# Side-chain replacements in a nanobody against a DUF6970 domain-containing protein

The starting design was a 126-residue nanobody that rested all three of its binding loops (CDRs) on the target, a DUF6970 domain-containing protein from Cytophagales. All structures and binding outcomes here came from computational prediction, and none was measured.

Target sequence: MRTYLTFIILIGLTSPGCKSDTISKGTPECIVSMINQIKSQDKWSPPAKVFSYSYKGQLVYFIPQRCCDIPSILLDEQCHIVCSPDGGISGGGDGKCTDFFASRREEKLIWQDSR

Starting nanobody: QVQLVESGGGLVQPGGSLRLSCAASGFSSHLFASHSMGWFRQAPGQGLEAVAAINAINGYTYYADSVKGRFTISRDNSKNTLYLQMNSLRAEDTAVYYCAAGFLFDSTRASDYSYWGQGTLVTVSS

In silico complex, binder last:
């Protein structure tokens, strides 16, 4: 007796959506609002990104410096400005968190502008 | 709910001075300081014009060429208040002046600001 069980392997291609502008889950509402605000502006140069880090035991959100003289921004979870780690005319930000790049841990890309 | 309320408008003679205030409410504690602030104006029959702005990140100011040297933008984050000191006023400064707030970034484009006041009328006339 020949019984052929044909297993149809459904390869579930969960294609990651080609939406490179997806905001990471669990992002504070004020950071989500900031990202939507950036999306309503002309595309930045370089394209905007938002990262999160652990810094001095706190979760912080980092927006890299923009072309030329616009400094970077470090925000807490309530969107208060903590400091500007780098960039601006001096290239050294506001001087208030000179240890940030050496001390930051657990980098996560929250969002990037794919336009 | 964030509200911006302008005050200090009125009738003034050419060469006179006015100080506009913009009182902000409804920001959570300290979050006003994270907003760049601007003044826009609209003269009769014209579009909005960016007058002045102050950047939340670095405190740098912008002024339209038509007001440089006469107008001074400032803010007091402890009072959640924006100011525009207007000196040497001219007839062409007659407009409704609007306060605007945007998170982090200043701009000369009105569409980049999320919160707006209702405006205060400044009339410069003899």
């Amino acid at each position: 007796m020949r019984t052929y069980l044909t297993f149809i392997i459904l390869i579930g291609l969960t294609s990651p959506g080609c939406k490179s502008d997806t905001i990471s889950k669990g992002t504070p509402e004020c950071i989500v609002s900031m990202i939507n605000q950036i999306k309503s502006q002309d595309k930045w140069s370089p394209p905007a990104k938002v990262f999160s880090y652990s810094y001095k035991g706190q979760l912080v959100y980092f927006i890299p410096q923009r072309c030329c003289d616009i400094p970077s921004i470090l925000l807490d979870e309530q969107c208060h400005i903590v400091c500007s780690p780098d960039g601006g005319i001096s290239g050294g930000g506001d001087g208030k968190c000179t240890d940030f790049f050496a001390s930051r841990r657990e980098e996560k890309l929250i969002w990037q502008d794919s336009r | 709910q964030v509200q911006l309320v302008e005050s200090g408008g009125g009738l003034v003679q050419p060469g006179g001075s006015l100080r506009l205030s913009c009182a902000a409410s409804g920001f959570s504690s300290h979050l006003f300081a994270s907003h760049s602030m601007g003044w826009f104006r609209q003269a009769p029959g014209q579009g909005l014009e960016a007058v002045a702005a102050i950047n939340a990140i670095n405190g740098y100011t912008y002024y339209a060429d038509s007001v440089k040297g006469r107008f001074t933008i400032s803010r007091d984050n402890s009072k959640n208040t924006l100011y525009l000191q207007m000196n040497s006023l001219r007839a062409e400064d007659t407009a409704v002046y609007y306060c605007a707030a945007g998170f982090l970034f200043d701009s000369t484009r009105a569409s980049d600001y999320s919160y707006w006041g209702q405006g205060t009328l400044v009339t410069v006339s003899s």

Numbering is sequential along each chain and follows no antibody scheme. In CDR1, Ser29, His30, Leu31 and Ser34 lay along the target loop bearing Cys79 and His80. In CDR2, Ile57 met target Ile73, and Tyr60 met target Ile89. CDR3 spread Phe103, Leu104 and Phe105 over a hydrophobic target surface formed by Met34, Trp44, Ile73, Leu75, Cys79 and Ile81, while its Arg109 made a salt bridge with target Asp42.

Each mutant was built from the best design so far, called the baseline, and compared with it.

## Ala56→Phe

Ala56 in CDR2 only grazed target Ile81. With phenylalanine there, the nanobody was predicted to bind worse, and the baseline stood. No reliable pose emerged, but one possible reason is that a benzyl group needed more room than this position offered.

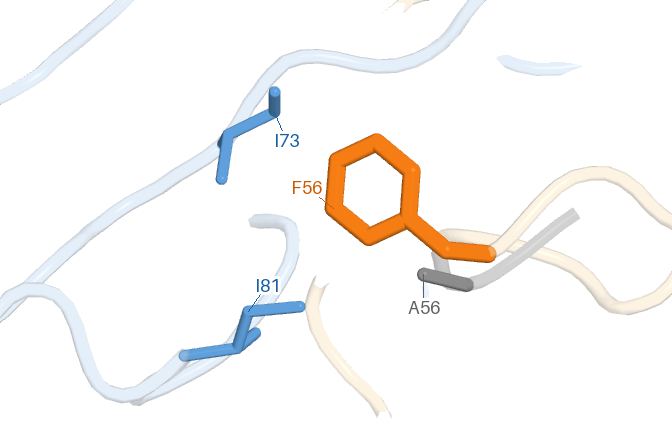
Ala56→Phe near target Ile73 and Ile81, with the old side chain in gray, the new one in orange and target residues in blue. The close-ups each come from a single predicted structure, whose polar contacts are dashed; the description keeps to bonds found in a majority of the models.

## Ile57→Val

Ile57 in CDR2 leaned on Ile73, in a strand of the target. Valine, which keeps the β-branch but has one carbon fewer, was predicted to strengthen binding, and this mutant became the baseline.

Val57 still touched Ile73. Elsewhere, binder Ser34 gained a hydrogen bond to the backbone of target Ile81, and Phe105 reached target Met34. Binder Arg109 traded its salt bridge for a hydrogen bond to the backbone of target Ser40. The smaller side chain may have let the neighboring loops settle more favorably.

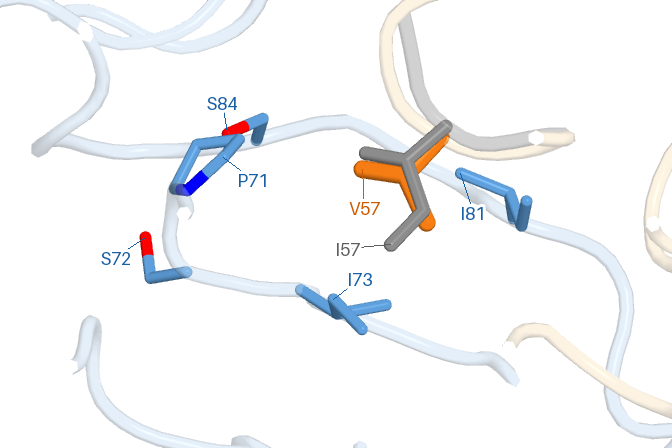
Ile57→Val with target Pro71, Ser72, Ile73, Ile81 and Ser84.

## Arg109→Trp

Arg109 in CDR3, now bonded to the backbone of Ser40 in a target helix, was replaced by tryptophan. The predicted effect was strongly negative, so arginine stayed.

Trp109 found no lasting partner. Binder Ser34 lost its bond to target Ile81, and Phe105 left target Met34 and Ile38 while picking up Ile70. A rigid indole probably could not reproduce arginine's long polar reach, which may have steadied CDR3.

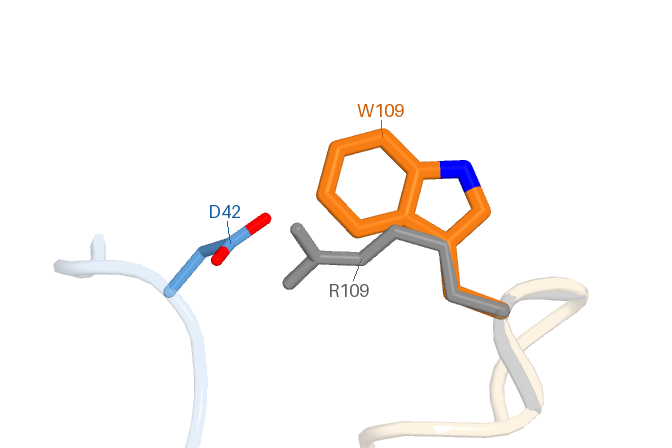
Arg109→Trp with target Asp42, the old binder superimposed on the new pose.

## Phe103→Trp

Phe103 in CDR3 nestled against target Met34, Leu75 and Cys79. The tryptophan mutant was expected to be a much weaker binder and was set aside. It could not be placed on the target with confidence. Both residues are aromatic, so the difficulty may have been the size and shape of the double ring.

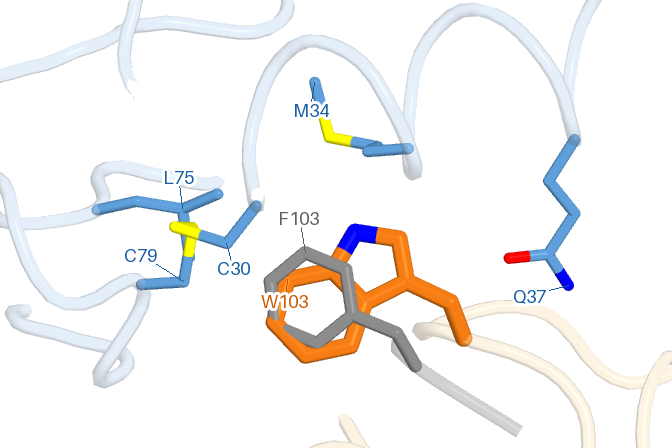
Phe103→Trp with target Cys30, Met34, Gln37, Leu75 and Cys79.

## Ser34→Asn

Binder Ser34 in CDR1 hydrogen-bonded to the backbone of target Cys79 and Ile81 and also lay against Ile81. Asparagine was predicted to weaken binding greatly, leaving the baseline unchanged. The mutant had no dependable pose. Asparagine can also form hydrogen bonds, but its longer side chain plausibly did not fit where a small hydroxyl met the target's main chain.

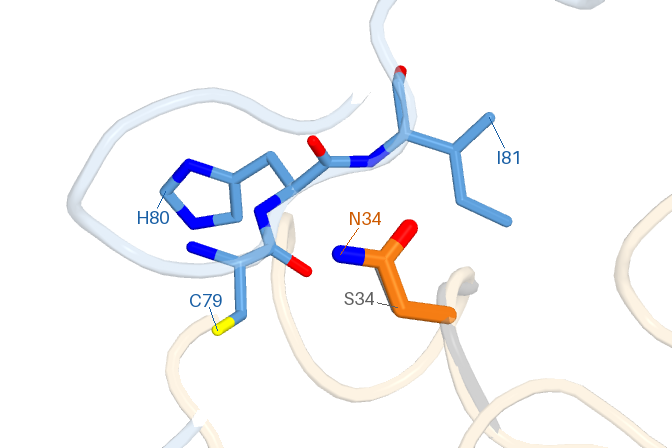
Ser34→Asn with target Cys79, His80 and Ile81, the mutant superimposed on the earlier design's pose.

## Ser29→Arg/His30→Gly/Tyr60→Arg

This mutant combined two replacements in CDR1 with one in CDR2. In the baseline, Ser29 no longer held a steady contact, His30 rested on target His80, and Tyr60 on target Ile89. The combination was predicted to bind far better, and all three replacements were carried forward.

Arg29 made a backbone hydrogen bond to target His80, which Gly30 only brushed, and Arg60 kept the contact with target Ile89. Glycine's flexibility may have helped CDR1 form that bond, and Arg60 may have suited the negative charge of nearby target Asp69. Because the replacements came together, none could be credited alone.

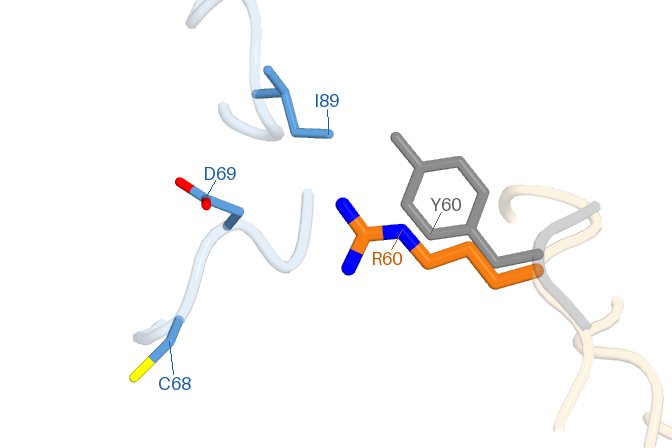
Tyr60→Arg with target Cys68, Asp69 and Ile89.

## Asn58→Asp

Asn58 in CDR2 made only glancing contact with Pro71, in a target loop. Aspartate, similar in shape but negatively charged, had a positive predicted effect and joined the baseline. Asp58 sat more fully against Pro71. That contact did not explain a preference for charge, although the carboxylate may have helped shape CDR2.

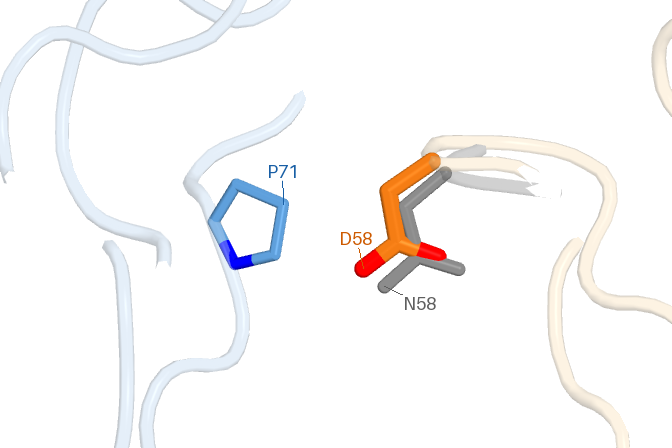
Asn58→Asp with target Pro71.

## Phe105→Leu

Phe105 in CDR3 lay between the target's helical Met34, Gln37 and Ile38 and its loop residue Trp44. The leucine mutant was expected to be a weaker binder and was not kept.

Leu105 touched the same residues, while binder Phe103 added a contact with target Cys30 and binder Asp112 one with target Gln37. A longer list of contacts need not mean a better fit: the broad aromatic ring probably filled the space beside Trp44 more completely.

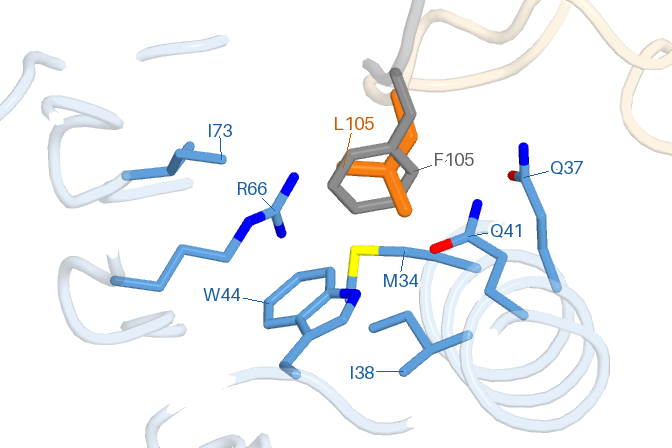
Phe105→Leu with target Met34, Gln37, Ile38, Gln41, Trp44, Arg66 and Ile73.

## Gly30→Thr

Gly30 in CDR1 scarcely reached target His80. Threonine was predicted to weaken binding, so glycine remained.

Thr30 both pressed against His80 and hydrogen-bonded to it, but binder Arg29 lost its backbone bond to that histidine, and Leu31 lost contact with target Cys79. The β-branched residue seemed to win its own contacts by distorting the loop at its neighbors' expense.

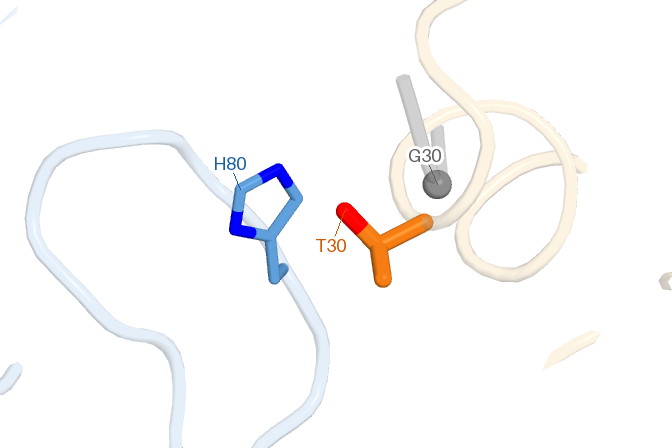
Gly30→Thr with target His80.

## Ser34→Trp

Binder Ser34, still bonded to the backbone of target Cys79 and Ile81, was exchanged for tryptophan. This mutant was predicted to bind far worse and was dropped.

The nanobody adopted a different pose, with Trp34 against target Trp44, Ile63, Ile70, Pro71 and Ile73 and hydrogen-bonded to the Pro71 backbone. As with asparagine, the likely problem was too little room at the original site.

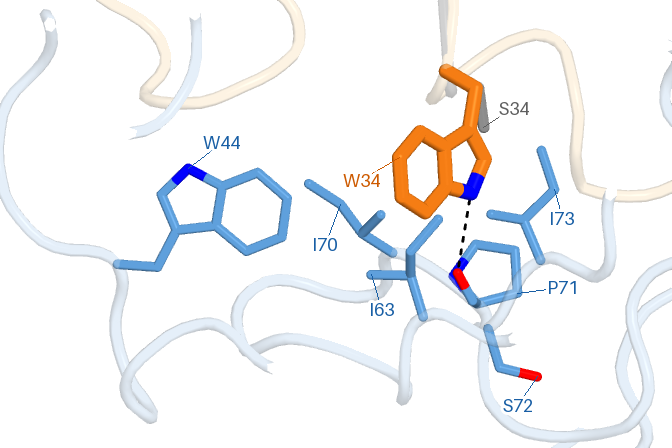
Ser34→Trp with target Trp44, Ile63, Ile70, Pro71, Ser72 and Ile73, the old binder superimposed on the new pose.

## Ser34→Asn/Arg60→Tyr/Asp112→Leu

Here each CDR carried one replacement. In the baseline, Ser34 bonded to the target backbone at Cys79 and Ile81, Arg60 now did so at Asp69, and Asp112 skimmed target Gln37 and Ser40. The predicted effect was large and negative, and none of the three was retained.

No trustworthy pose was obtained. Ser34→Asn had been very unfavorable alone in an earlier baseline and might account for the loss, which left the effects of the other two unresolved.

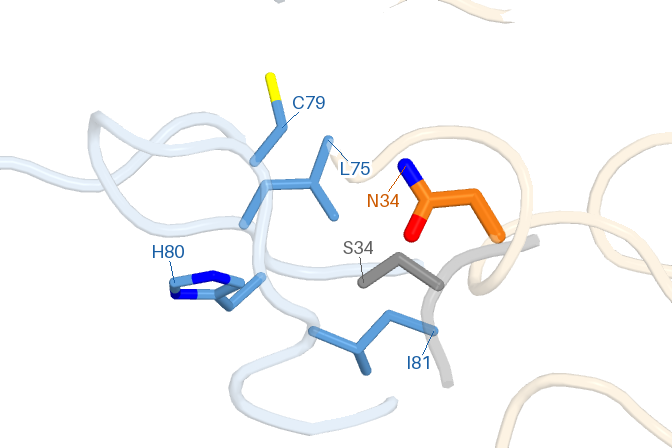
Ser34→Asn with target Leu75, Cys79, His80 and Ile81.

## Leu104→Val

Leu104 in CDR3 sat among target Met34, Ile73, Leu75 and Ile81. Shortening it to valine was predicted to weaken binding sharply, and leucine was kept. The mutant's placement was uncertain. Valine branches closer to the backbone and presumably could not reach far enough into this hydrophobic cluster.

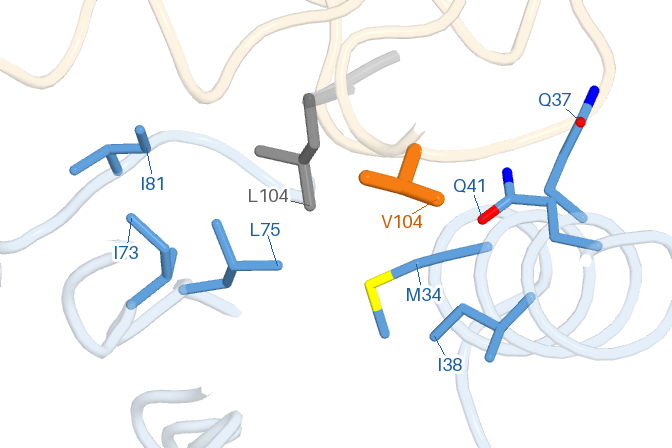
Leu104→Val with target Met34, Gln37, Ile38, Gln41, Ile73, Leu75 and Ile81.

## Leu104→Met

The same binder leucine, in the same hydrophobic cluster, was replaced by unbranched methionine. The mutant was expected to be a far weaker binder, and the baseline held.

Met104 still touched target Met34, Ile73, Leu75 and Ile81, so the contacts did not explain the loss. Together with the valine result, this suggested that the site favored leucine's particular length and branching.

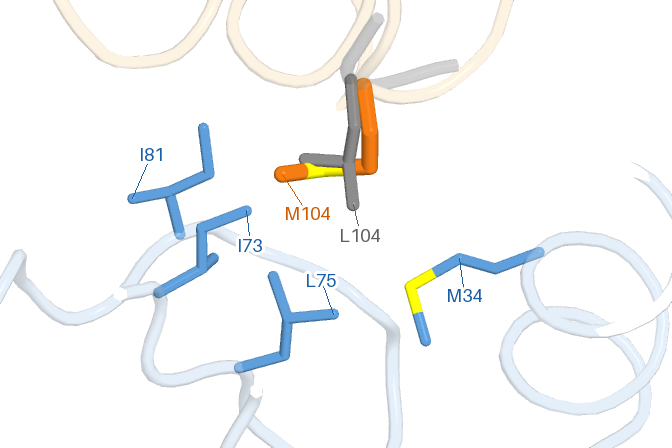
Leu104→Met with target Met34, Ile73, Leu75 and Ile81.

## Ala56→Ile

Ala56 in CDR2, just within reach of target Ile81, was changed to isoleucine. The nanobody was predicted to bind much worse, so alanine stayed. As with phenylalanine, there was no convincing pose. Losses with both aromatic and aliphatic side chains suggested that alanine's light contact did not signal spare room.

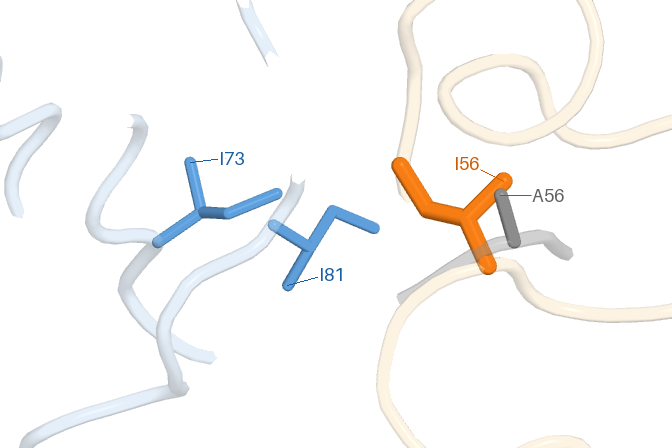
Ala56→Ile with target Ile73 and Ile81.

## Val57→Phe

Val57 in CDR2 rested on target Ile73. Phenylalanine had a strongly negative predicted effect and was not adopted.

Phe57 kept Ile73 and extended to target Ile70 and Pro71, but binder Asp58 lost its contact with Pro71, and Phe105 its contact with target Gln37. The ring may have crowded these contacts out. Valine had also outranked isoleucine, consistent with a preference for a compact side chain.

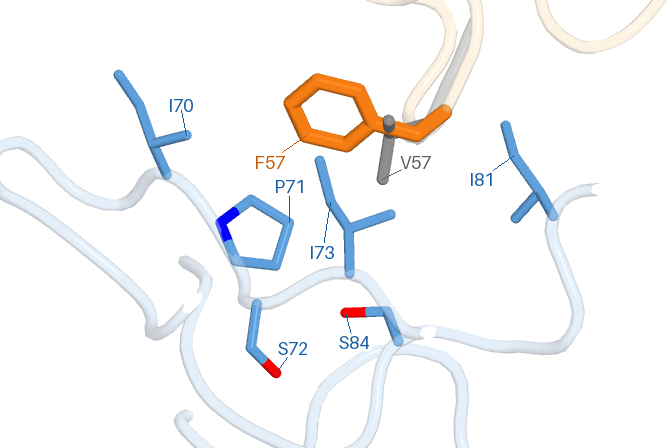
Val57→Phe with target Ile70, Pro71, Ser72, Ile73, Ile81 and Ser84.

## The resulting design

The best design carried Ser29→Arg/His30→Gly/Ile57→Val/Asn58→Asp/Tyr60→Arg. It was predicted to bind far better than the start, and its interface was modelled with confidence.

Final nanobody: QVQLVESGGGLVQPGGSLRLSCAASGFSRGLFASHSMGWFRQAPGQGLEAVAAINAVDGRTYYADSVKGRFTISRDNSKNTLYLQMNSLRAEDTAVYYCAAGFLFDSTRASDYSYWGQGTLVTVSS

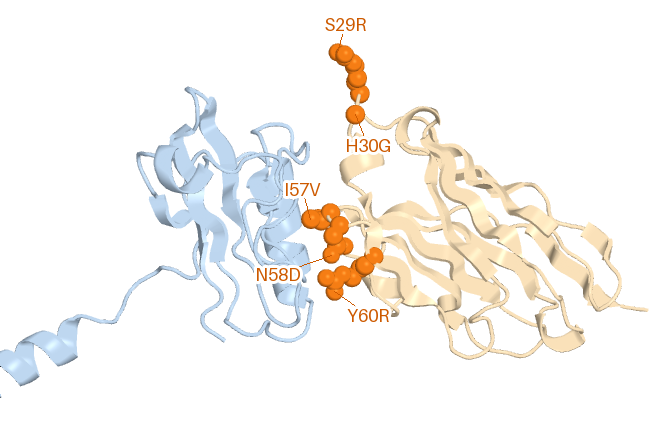
The whole final complex, with the target in pale blue, the binder in pale orange and side chains that differ from the start as orange spheres.

## What this target wants from a binder

The predictions favored a closely fitted hydrophobic core in CDR3: Phe103 on target Met34, Leu75 and Cys79, Leu104 among Met34, Ile73, Leu75 and Ile81, and Phe105 between the target helix and Trp44. Around it they favored small binder residues, with Ser34 bonding to the target backbone, Ala56 beside target Ile81 and Val57 on target Ile73.

At the rim, they favored Asp58 against target Pro71 and a long hydrogen-bond donor, Arg109, at target Ser40. Arg29, Gly30 and Arg60 were supported as a set, with Arg29 and the unchanged Leu31 holding the target's His80 loop and Arg60 reaching the backbone of target Asp69.

The predictions argued against added bulk at binder positions 30, 34, 56 and 57, against tryptophan at 103 or 109, and against treating hydrophobic residues as interchangeable at 104 and 105. On this surface, a larger side chain's new contacts often came with the loss of existing ones and with weaker predicted binding.